# Nanobody designs against a Streptococcus SRPBCC family protein

The target is an SRPBCC family protein from Streptococcus.

Target sequence: MKTYTDKLVVNMKAEVAWEALKMMDKWLPNLSTNQAIHFEGGEDFFYEGRKYDIVTKEGIKMSCEISEVNEEAFWIEIHARHSLLHSILNCQVIPLTSSSCQLVRTQSYPGFVGFLFNLFFKRREAGETSEYLEVWKNYAQNQFQTL

Starting nanobody, numbered sequentially along the chain: QVQLVESGGGLVQAGGSLRLSCAASGRTFKINKYGWYRQAPGKQRELVAAINRSDRPTYGDFVKGRFTISRGNAKNTVYLQMNSLSVEDTAVYYCAARILVFSEEYYGVPERIGYWGQGTQVTVSS

This is the structural model for those sequences.
């Protein structure tokens, strides 16, 4: 199974980065690969079992679900699907010091369809991994520096 | 290192109700999610309901509001309230628990360790 992992050390408490991750609905549309996010309203975005759609700039709808959460480990897993393509996204915040942490993102593409996708799109996926971390960091900084 | 013991199964008439219980022992503080699964003869084991550390439930599509998963006050006992039972609900019901193991070698991708109970038979007669 091919994976794309990146990590970014940031000067903020792990709890701050974690709260920003839980607000991903606010910053996911800011990724250069994304056009829109859609989800059913009526409650806060973040919970285990949350379903949402990402529409890419190409117009592809990825059906996503936050499948598992561990608040103590600052960790989530998200499954996304389009047709036969299945991707697994894992994010974690790892505390380093009382005022710094490491953001980690791993994207995985299981199965034969995922293998073929990786052969043709690996440069795009590597770029998206790095951008995800930067947008997440920037949101955390902007949101909590104004509070 | 986790043991799960189901109880409350049995024979019930269609339209009736049963309450299944699952008692967890051992290193239960590490459990990330509990679940109820079922397996009918000749079929694959399928998710009935799951409940996470925040007590948020999820259900298999076939449940259609008839079943409710919950946890007891001590959080190491899990219940499945099954209402409006039909013959199609006849199966062995299993309690399951999942532990996540994080290591530096697998950034953001933990090892999943699953534990299963022995199962309890639920039989719905018409």
């Amino acid at each position: 199974m091919k994976t794309y992992t990146d990590k970014l050390v940031v000067n903020m408490k792990a709890e701050v980065a974690w709260e920003a991750l839980k607000m991903m609905d606010k910053w996911l549309p800011n990724l250069s690969t994304n056009q829109a996010i859609h989800f059913e309203g009526g409650e806060d975005f973040f919970y285990e079992g949350r379903k949402y759609d990402i529409v890419t700039k190409e117009g592809i709808k990825m059906s996503c679900e936050i499948s598992e959460v561990n608040e103590e480990a600052f960790w989530i897993e998200i499954h996304a699907r389009h047709s036969l393509l299945h991707s697994i996204l894992n994010c974690q915040v790892i505390p380093l010091t009382s005022s710094s942490c490491q953001l980690v993102r791993t994207q995985s593409y299981p199965g034969f369809v995922g293998f073929l996708f990786n052969l043709f799109f690996k440069r795009r996926e590597a770029g998206e991994t790095s951008e995800y971390l930067e947008v997440w960091k920037n949101y955390a900084q902007n949101q909590f520096q104004t509070l | 290192q986790v043991q799960l013991v189901e109880s409350g199964g049995g024979l019930v008439q269609a339209g009736g109700s049963l309450r299944l219980s699952c008692a967890a022992s051992g290193r239960t503080f590490k459990i990330n999610k509990y679940g109820w699964y079922r397996q009918a003869p000749g079929k694959q084991r399928e998710l009935v309901a799951a409940i996470n550390r925040s007590d948020r439930p999820t259900y298999g599509d076939f449940v259609k509001g008839r079943f409710t998963i919950s946890r007891g006050n001590a959080k190491n006992t899990v219940y499945l309230q099954m209402n409006s039972l039909s013959v199609e609900d006849t199966a062995v019901y299993y309690c399951a628990a999942r532990i996540l193991v994080f290591s530096e070698e697998y950034y953001g991708v933990p090892e999943r360790i699953g534990y299963w109970g022995q199962g309890t038979q639920v039989t719905v007669s018409s």

All structures and outcomes here are computed predictions, and none is a laboratory measurement.

## Arg98 to Leu

Binder Arg98, in CDR3, forms a salt bridge with target Glu68. With Leu in its place, predicted binding is far looser than for the running best, here the starting nanobody. No reliable pose emerges, probably because a hydrocarbon side chain cannot pair with the carboxylate.

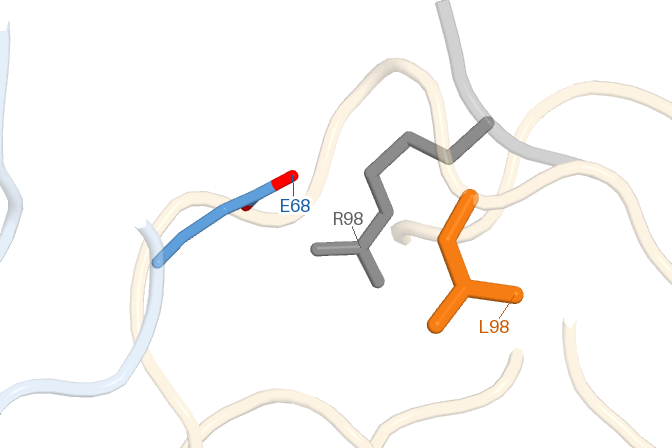
Arg98 to Leu, overlaid on the earlier pose near target Glu68, with the old side chain gray, the new one orange and target residues blue. Dashes in these pictures mark polar contacts in a single prediction; the description keeps to bonds found in a majority of the models.

## Phe102 to Leu and Arg112 to Phe

In CDR3, Phe102 rests against target Ala73, Trp75 and Gln92, while Arg112 pairs with target Glu68 and Glu77. Judged against the running best, the swaps greatly diminish modelled binding. The binder's placement becomes uncertain, which could reflect the lost ring at 102, the lost charge at 112, or both.

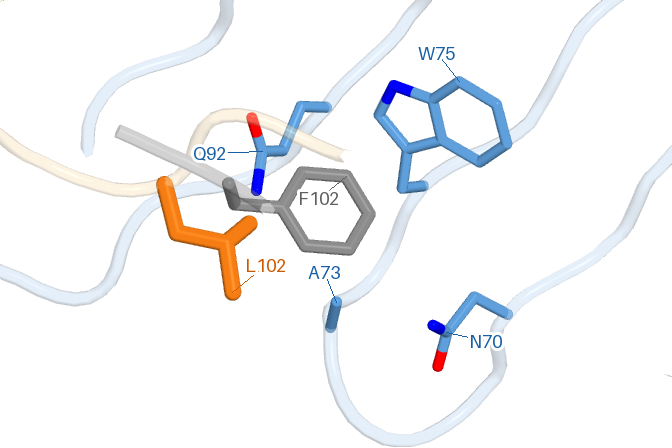
Phe102 to Leu, with target Asn70, Ala73, Trp75 and Gln92.

## Tyr107 to Met and Arg112 to Asn

Binder Tyr107, in CDR3, lies against target Ile94 and Val104, and binder Arg112 bridges to target Glu68 and Glu77. The swaps are predicted to weaken binding severely. The design has no well-defined pose. Removing the charge at 112 is again a plausible cause, though it is not isolated.

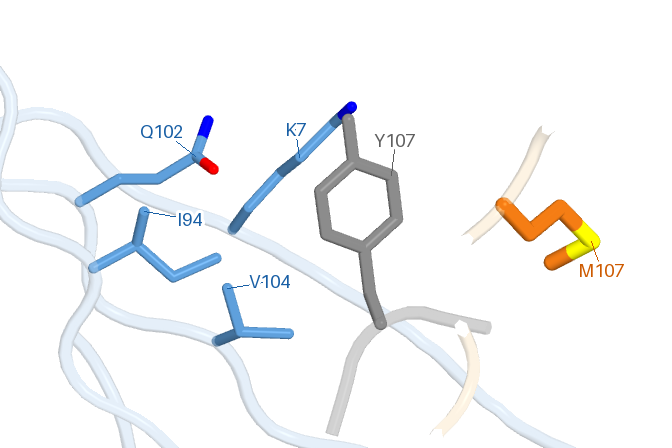
Tyr107 to Met, overlaid on the earlier pose near target Lys7, Ile94, Gln102 and Val104.

## Asn52 to Glu and Pro110 to Ser

Asn52 in CDR2 touches target Glu48, and Pro110 in CDR3 sits against target Trp75. This pair of swaps is expected to hurt binding badly. The complex cannot be modelled with confidence. The new carboxylate may repel Glu48, and Ser may both loosen the loop and cover Trp75 less well.

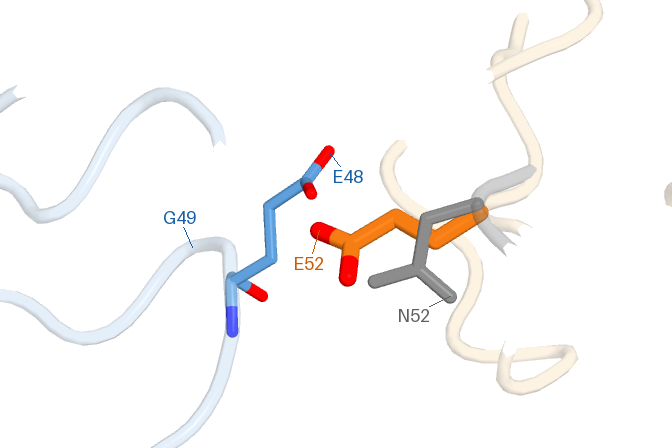
Asn52 to Glu, overlaid on the earlier pose near target Glu48 and Gly49.

## Tyr106 to Gln and Tyr107 to Asn

In CDR3, Tyr106 has no lasting target contact, while Tyr107 covers target Ile94 and Val104. The swapped design is predicted to bind more tightly and becomes the running best.

Binder Asn107 touches target Thr5, hydrogen bonds to Lys7 and makes a backbone hydrogen bond to Thr106. Binder Gln106 remains unengaged. Binder Arg98 settles against target Glu68, while binder Gly108 loses its backbone bonds to target Asn90 and Gln92. A small amide may suit these polar strand residues better than a bulky ring, although neither swap can take sole credit.

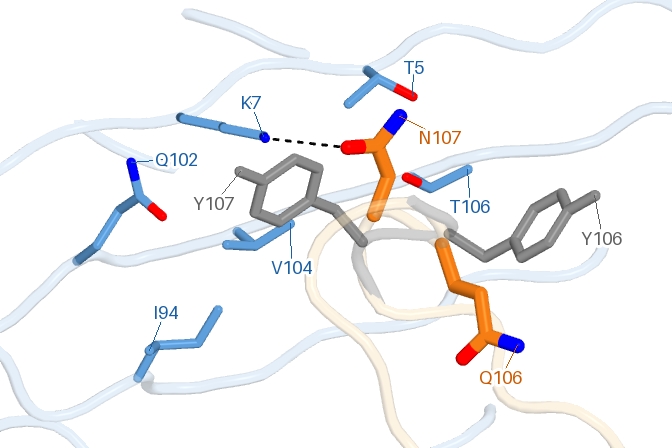
Tyr106 to Gln and Tyr107 to Asn, with target Thr5, Lys7, Ile94, Gln102, Val104 and Thr106.

## Arg98 to Ser and Arg112 to Val

Both binder arginines form salt bridges with target Glu68, and Arg112 also reaches target Glu77. Relative to the running best, the swaps confer much poorer predicted binding. No dependable pose remains, presumably because this acidic patch loses its CDR3 counter-charges.

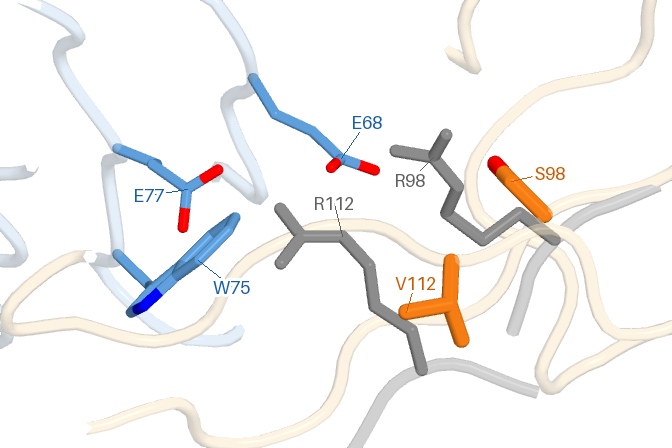
Arg98 to Ser and Arg112 to Val, overlaid on the earlier pose near target Glu68, Trp75 and Glu77.

## Leu100 to His and Phe102 to Arg

In CDR3, Leu100 contacts target Glu68 and Trp75, and Phe102 contacts target Asn70, Ala73, Trp75 and Gln92. The swaps sharply weaken computed binding.

His100 keeps the packing and adds hydrogen bonds to target Glu68 and Asn70, but Arg102 finds no stable partner. Asn32 in CDR1 also loses its bond to target Asn70. The new polar contacts apparently cannot replace the aromatic packing.

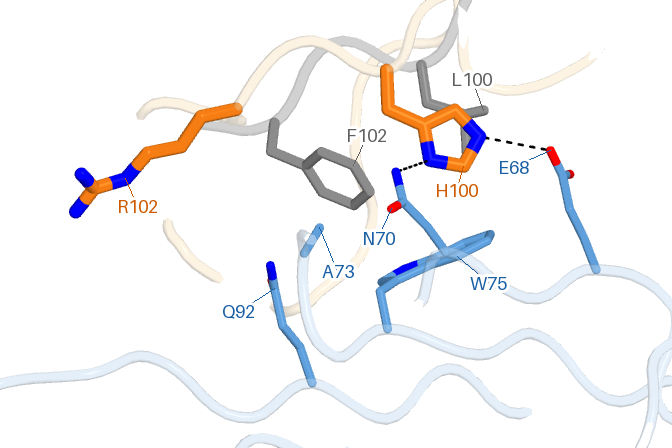
Leu100 to His and Phe102 to Arg, with target Glu68, Asn70, Ala73, Trp75 and Gln92.

## Arg112 to Lys

Binder Arg112 pairs with target Glu68 and Glu77. The swap to Lys is expected to help binding, and it joins the running best. Lys112 bridges only to Glu77, and binder Arg98 loses its packing against Glu68 while keeping the salt bridge. The charge is preserved, but these contacts do not explain the gain.

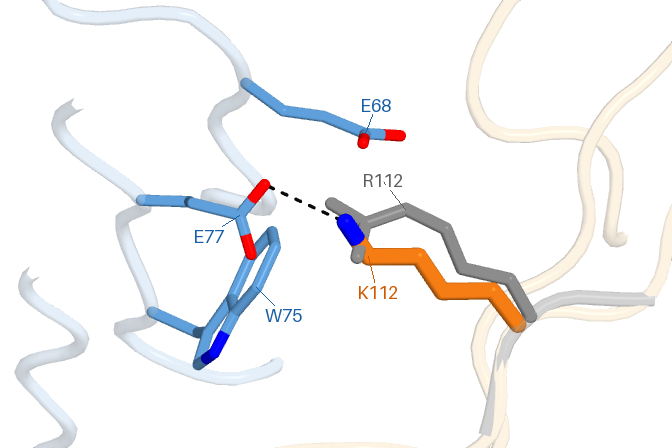
Arg112 to Lys, with target Glu68, Trp75 and Glu77.

## Val109 to Ile and Gly114 to Asp

In CDR3, Val109 lies against target Asn90 and Thr106, and Gly114 has no consistent contact. Modelled binding is tighter than for the running best, so both swaps are carried forward.

Ile109 keeps the same partners, and Asp114 gains none. Binder Glu105 adds a backbone hydrogen bond to target Lys7, binder Gln106 meets target Ile94, and binder Lys112 now reaches target Glu68. Binder Leu100, Phe102 and Asn107 lose touch with target Glu68, Asn70 and Thr5, respectively. Either swap might reseat the loop.

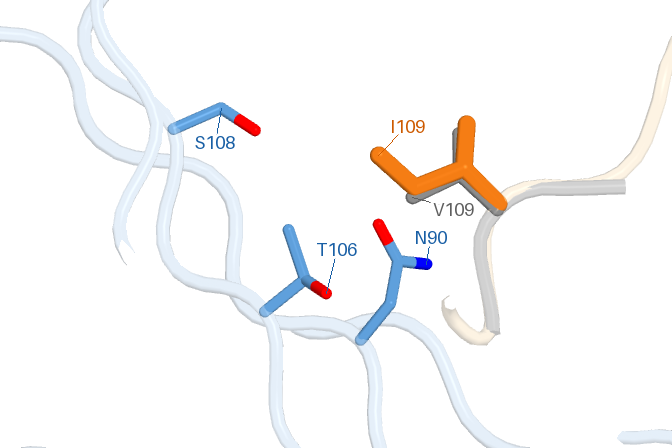
Val109 to Ile, with target Asn90, Thr106 and Ser108.

## Phe102 to Trp

Binder Phe102 sits against target Ala73, Trp75 and Gln92. Judged against the running best, Trp confers no clear change in predicted binding and is not kept. It touches the same residues, suggesting that the site accepts a larger aromatic ring without rewarding it.

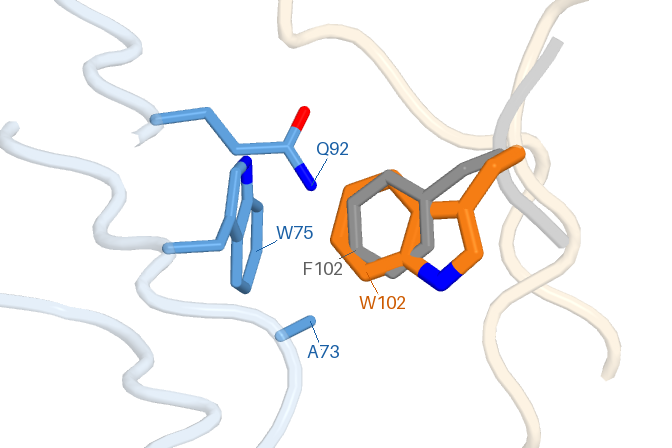
Phe102 to Trp, with target Ala73, Trp75 and Gln92.

## Lys33 to Ile and Asn52 to His

Lys33 in CDR1 forms salt bridges with target Glu48 and Glu68, and binder Asn52 hydrogen bonds to Glu48. The swaps are predicted to weaken binding greatly. No convincing pose is found. Loss of the lysine's charge is a likely cause, though the bulkier His may contribute.

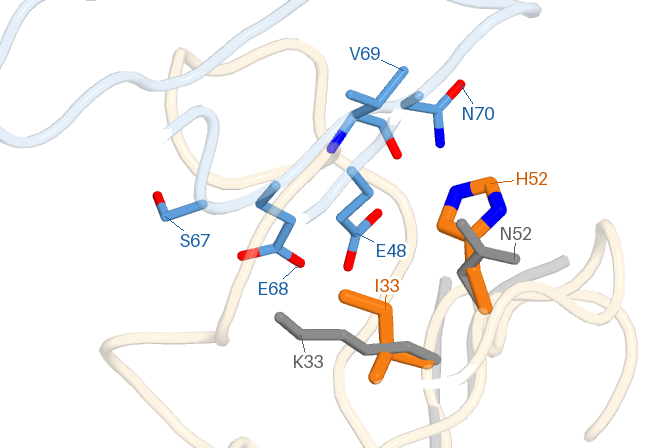
Lys33 to Ile and Asn52 to His, overlaid on the earlier pose near target Glu48, Ser67, Glu68, Val69 and Asn70.

## Asp55 to Gly

Asp55 in CDR2 makes no persistent contact with the target. Swapping it for Gly leaves expected binding about the same, and the running best stands. Gly55 is equally unengaged, consistent with a position outside the interface.

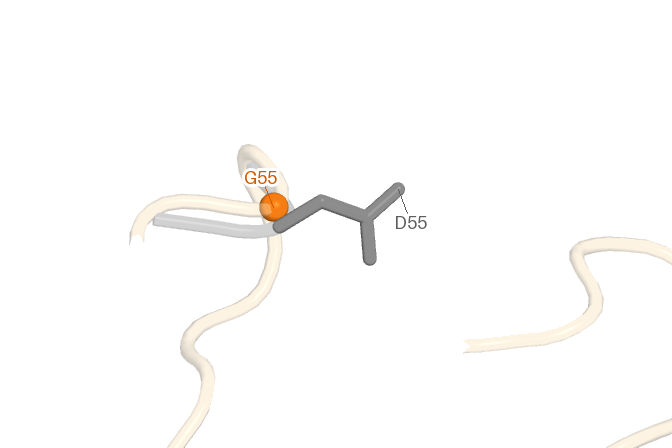
Asp55 to Gly, with no target residue near enough to draw.

## Lys33 to Glu and Gly108 to His

Binder Lys33 pairs with target Glu48 and Glu68, and Gly108 in CDR3 makes a backbone hydrogen bond to target Trp75. The design is predicted to bind far more loosely than the running best. Its position on the target is unresolved. Glu33 probably repels the former partners of the lysine, and His108 may crowd a close backbone approach.

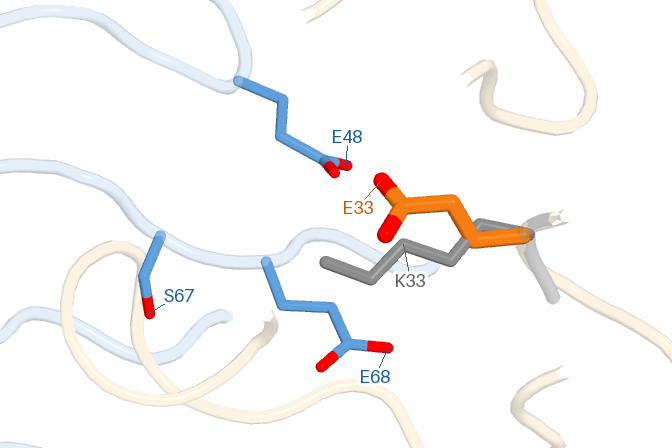
Lys33 to Glu, overlaid on the earlier pose near target Glu48, Ser67 and Glu68.

## Arg56 to Ile and Asn107 to Thr

Arg56 in CDR2 bridges to target Glu43 and leans on Tyr47, while binder Asn107 has a backbone bond to target Thr106. Compared with the running best, the swaps confer essentially unchanged modelled binding, and neither is retained.

Ile56 only grazes target Glu48, and Thr107 preserves the backbone bond. The Arg56 contacts therefore seem dispensable, unless Thr107 offsets their loss.

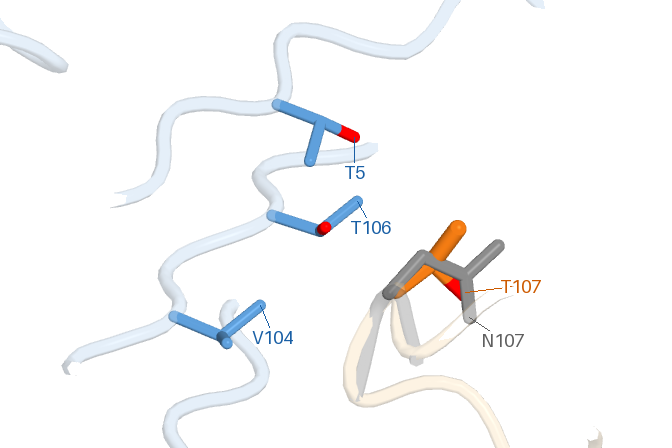
Asn107 to Thr, with target Thr5, Val104 and Thr106.

## Leu100 to Thr

Binder Leu100 rests on target Trp75. The swap weakens predicted binding and is dropped. Thr100 merely brushes target Glu68, binder Asn32 loses hydrogen bonds to target Val69 and Asn70, and binder Lys33 loses its packing against Glu68. The shorter, polar side chain probably cannot reach Trp75, with effects that spread to CDR1.

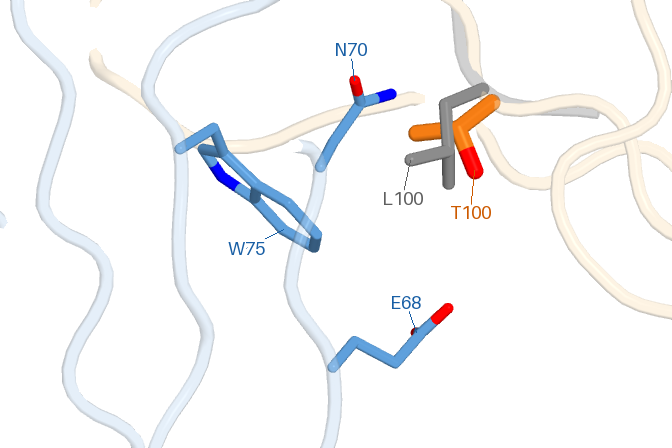
Leu100 to Thr, with target Glu68, Asn70 and Trp75.

## Lys112 to Arg

Binder Lys112 forms salt bridges with target Glu68 and Glu77. Restoring Arg is expected to hurt binding, so Lys stays. Arg makes the same bridges, but binder Glu105 and Gln106 lose their respective contacts with target Lys7 and Ile94, while earlier packing by binder Leu100, Phe102 and Asn107 returns. The preference for Lys may reflect loop fit, since the charge is the same.

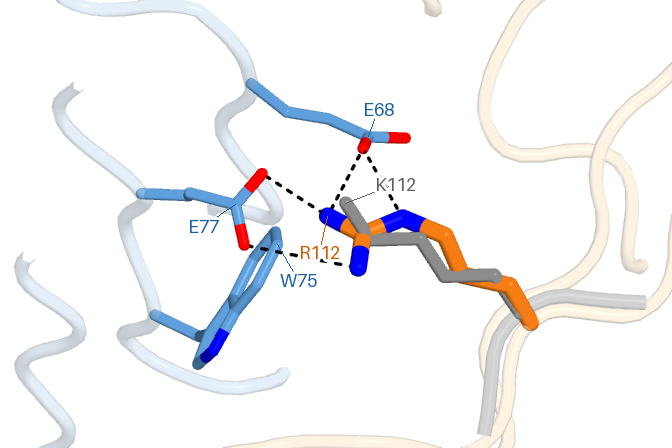
Lys112 to Arg, with target Glu68, Trp75 and Glu77.

## Phe102 to Val

Binder Phe102 spans target Ala73, Trp75 and Gln92. With Val, computed binding is far looser than for the running best. Val102 reaches only Trp75, and binder Asn32 loses its hydrogen bonds to target Glu68, Val69 and Asn70. New contacts from binder Glu104 and Asn107 do not compensate. Val appears too small to cover the surface that Phe or Trp occupies.

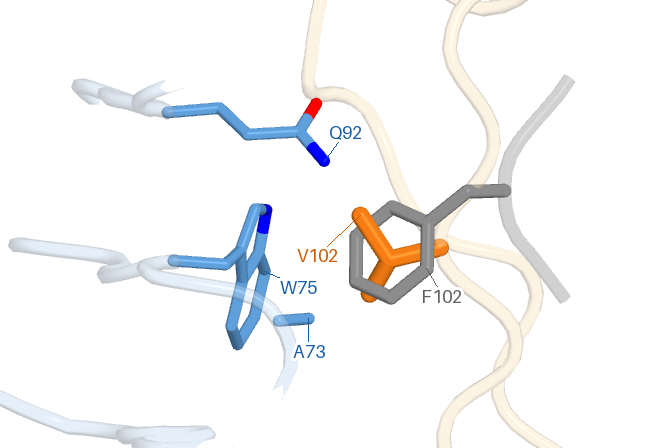
Phe102 to Val, with target Ala73, Trp75 and Gln92.

## Arg53 to Lys

Arg53 in CDR2 forms a salt bridge with target Glu72. Judged against the running best, Lys confers about the same predicted binding and is not adopted. The bridge persists while some CDR3 contacts shift, suggesting that either positive side chain serves here.

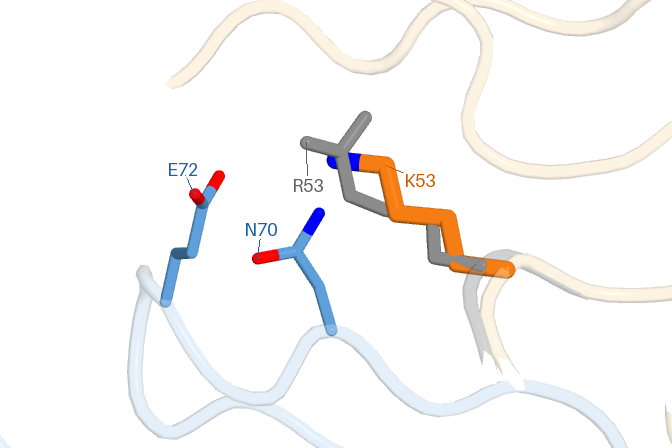
Arg53 to Lys, with target Asn70 and Glu72.

## The final design

The best design overall carries Tyr106 to Gln, Tyr107 to Asn, Val109 to Ile, Arg112 to Lys and Gly114 to Asp. It is predicted to bind far better than the starting nanobody, through a confidently modelled interface.

Final sequence: QVQLVESGGGLVQAGGSLRLSCAASGRTFKINKYGWYRQAPGKQRELVAAINRSDRPTYGDFVKGRFTISRGNAKNTVYLQMNSLSVEDTAVYYCAARILVFSEEQNGIPEKIDYWGQGTQVTVSS

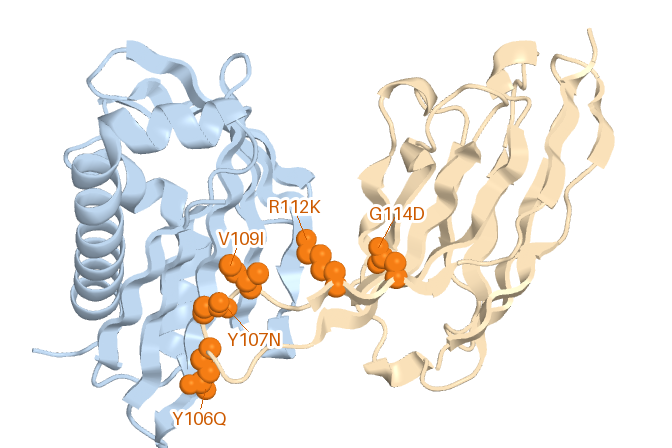
The final complex, with the target pale blue, the binder pale orange and side chains that differ from the start as orange spheres.

## What the target wants from a binder

The predictions favor positive side chains at binder positions 33, 98 and 112, facing the acidic surface of target Glu48, Glu68 and Glu77. The evidence is most direct for Arg98, as the other charges are removed only alongside a second swap. At 112, Lys is preferred to Arg.

Around target Trp75, they favor Leu at binder position 100 and an aromatic Phe or Trp at 102. The best design also retains binder Gly108 and Pro110 there, along with hydrogen bonds from Asn32 and Asn52, though none of these is tested alone. Binder Gln106 with Asn107, and Ile109 with Asp114, are favored as pairs. Lys53, Gly55, and Ile56 with Thr107 are tolerated.

The predictions disfavor neutralizing the central positive charges, shortening Leu100 to a polar residue, and giving up the ring at 102. Acidic side chains facing target Glu48 are probably also best avoided.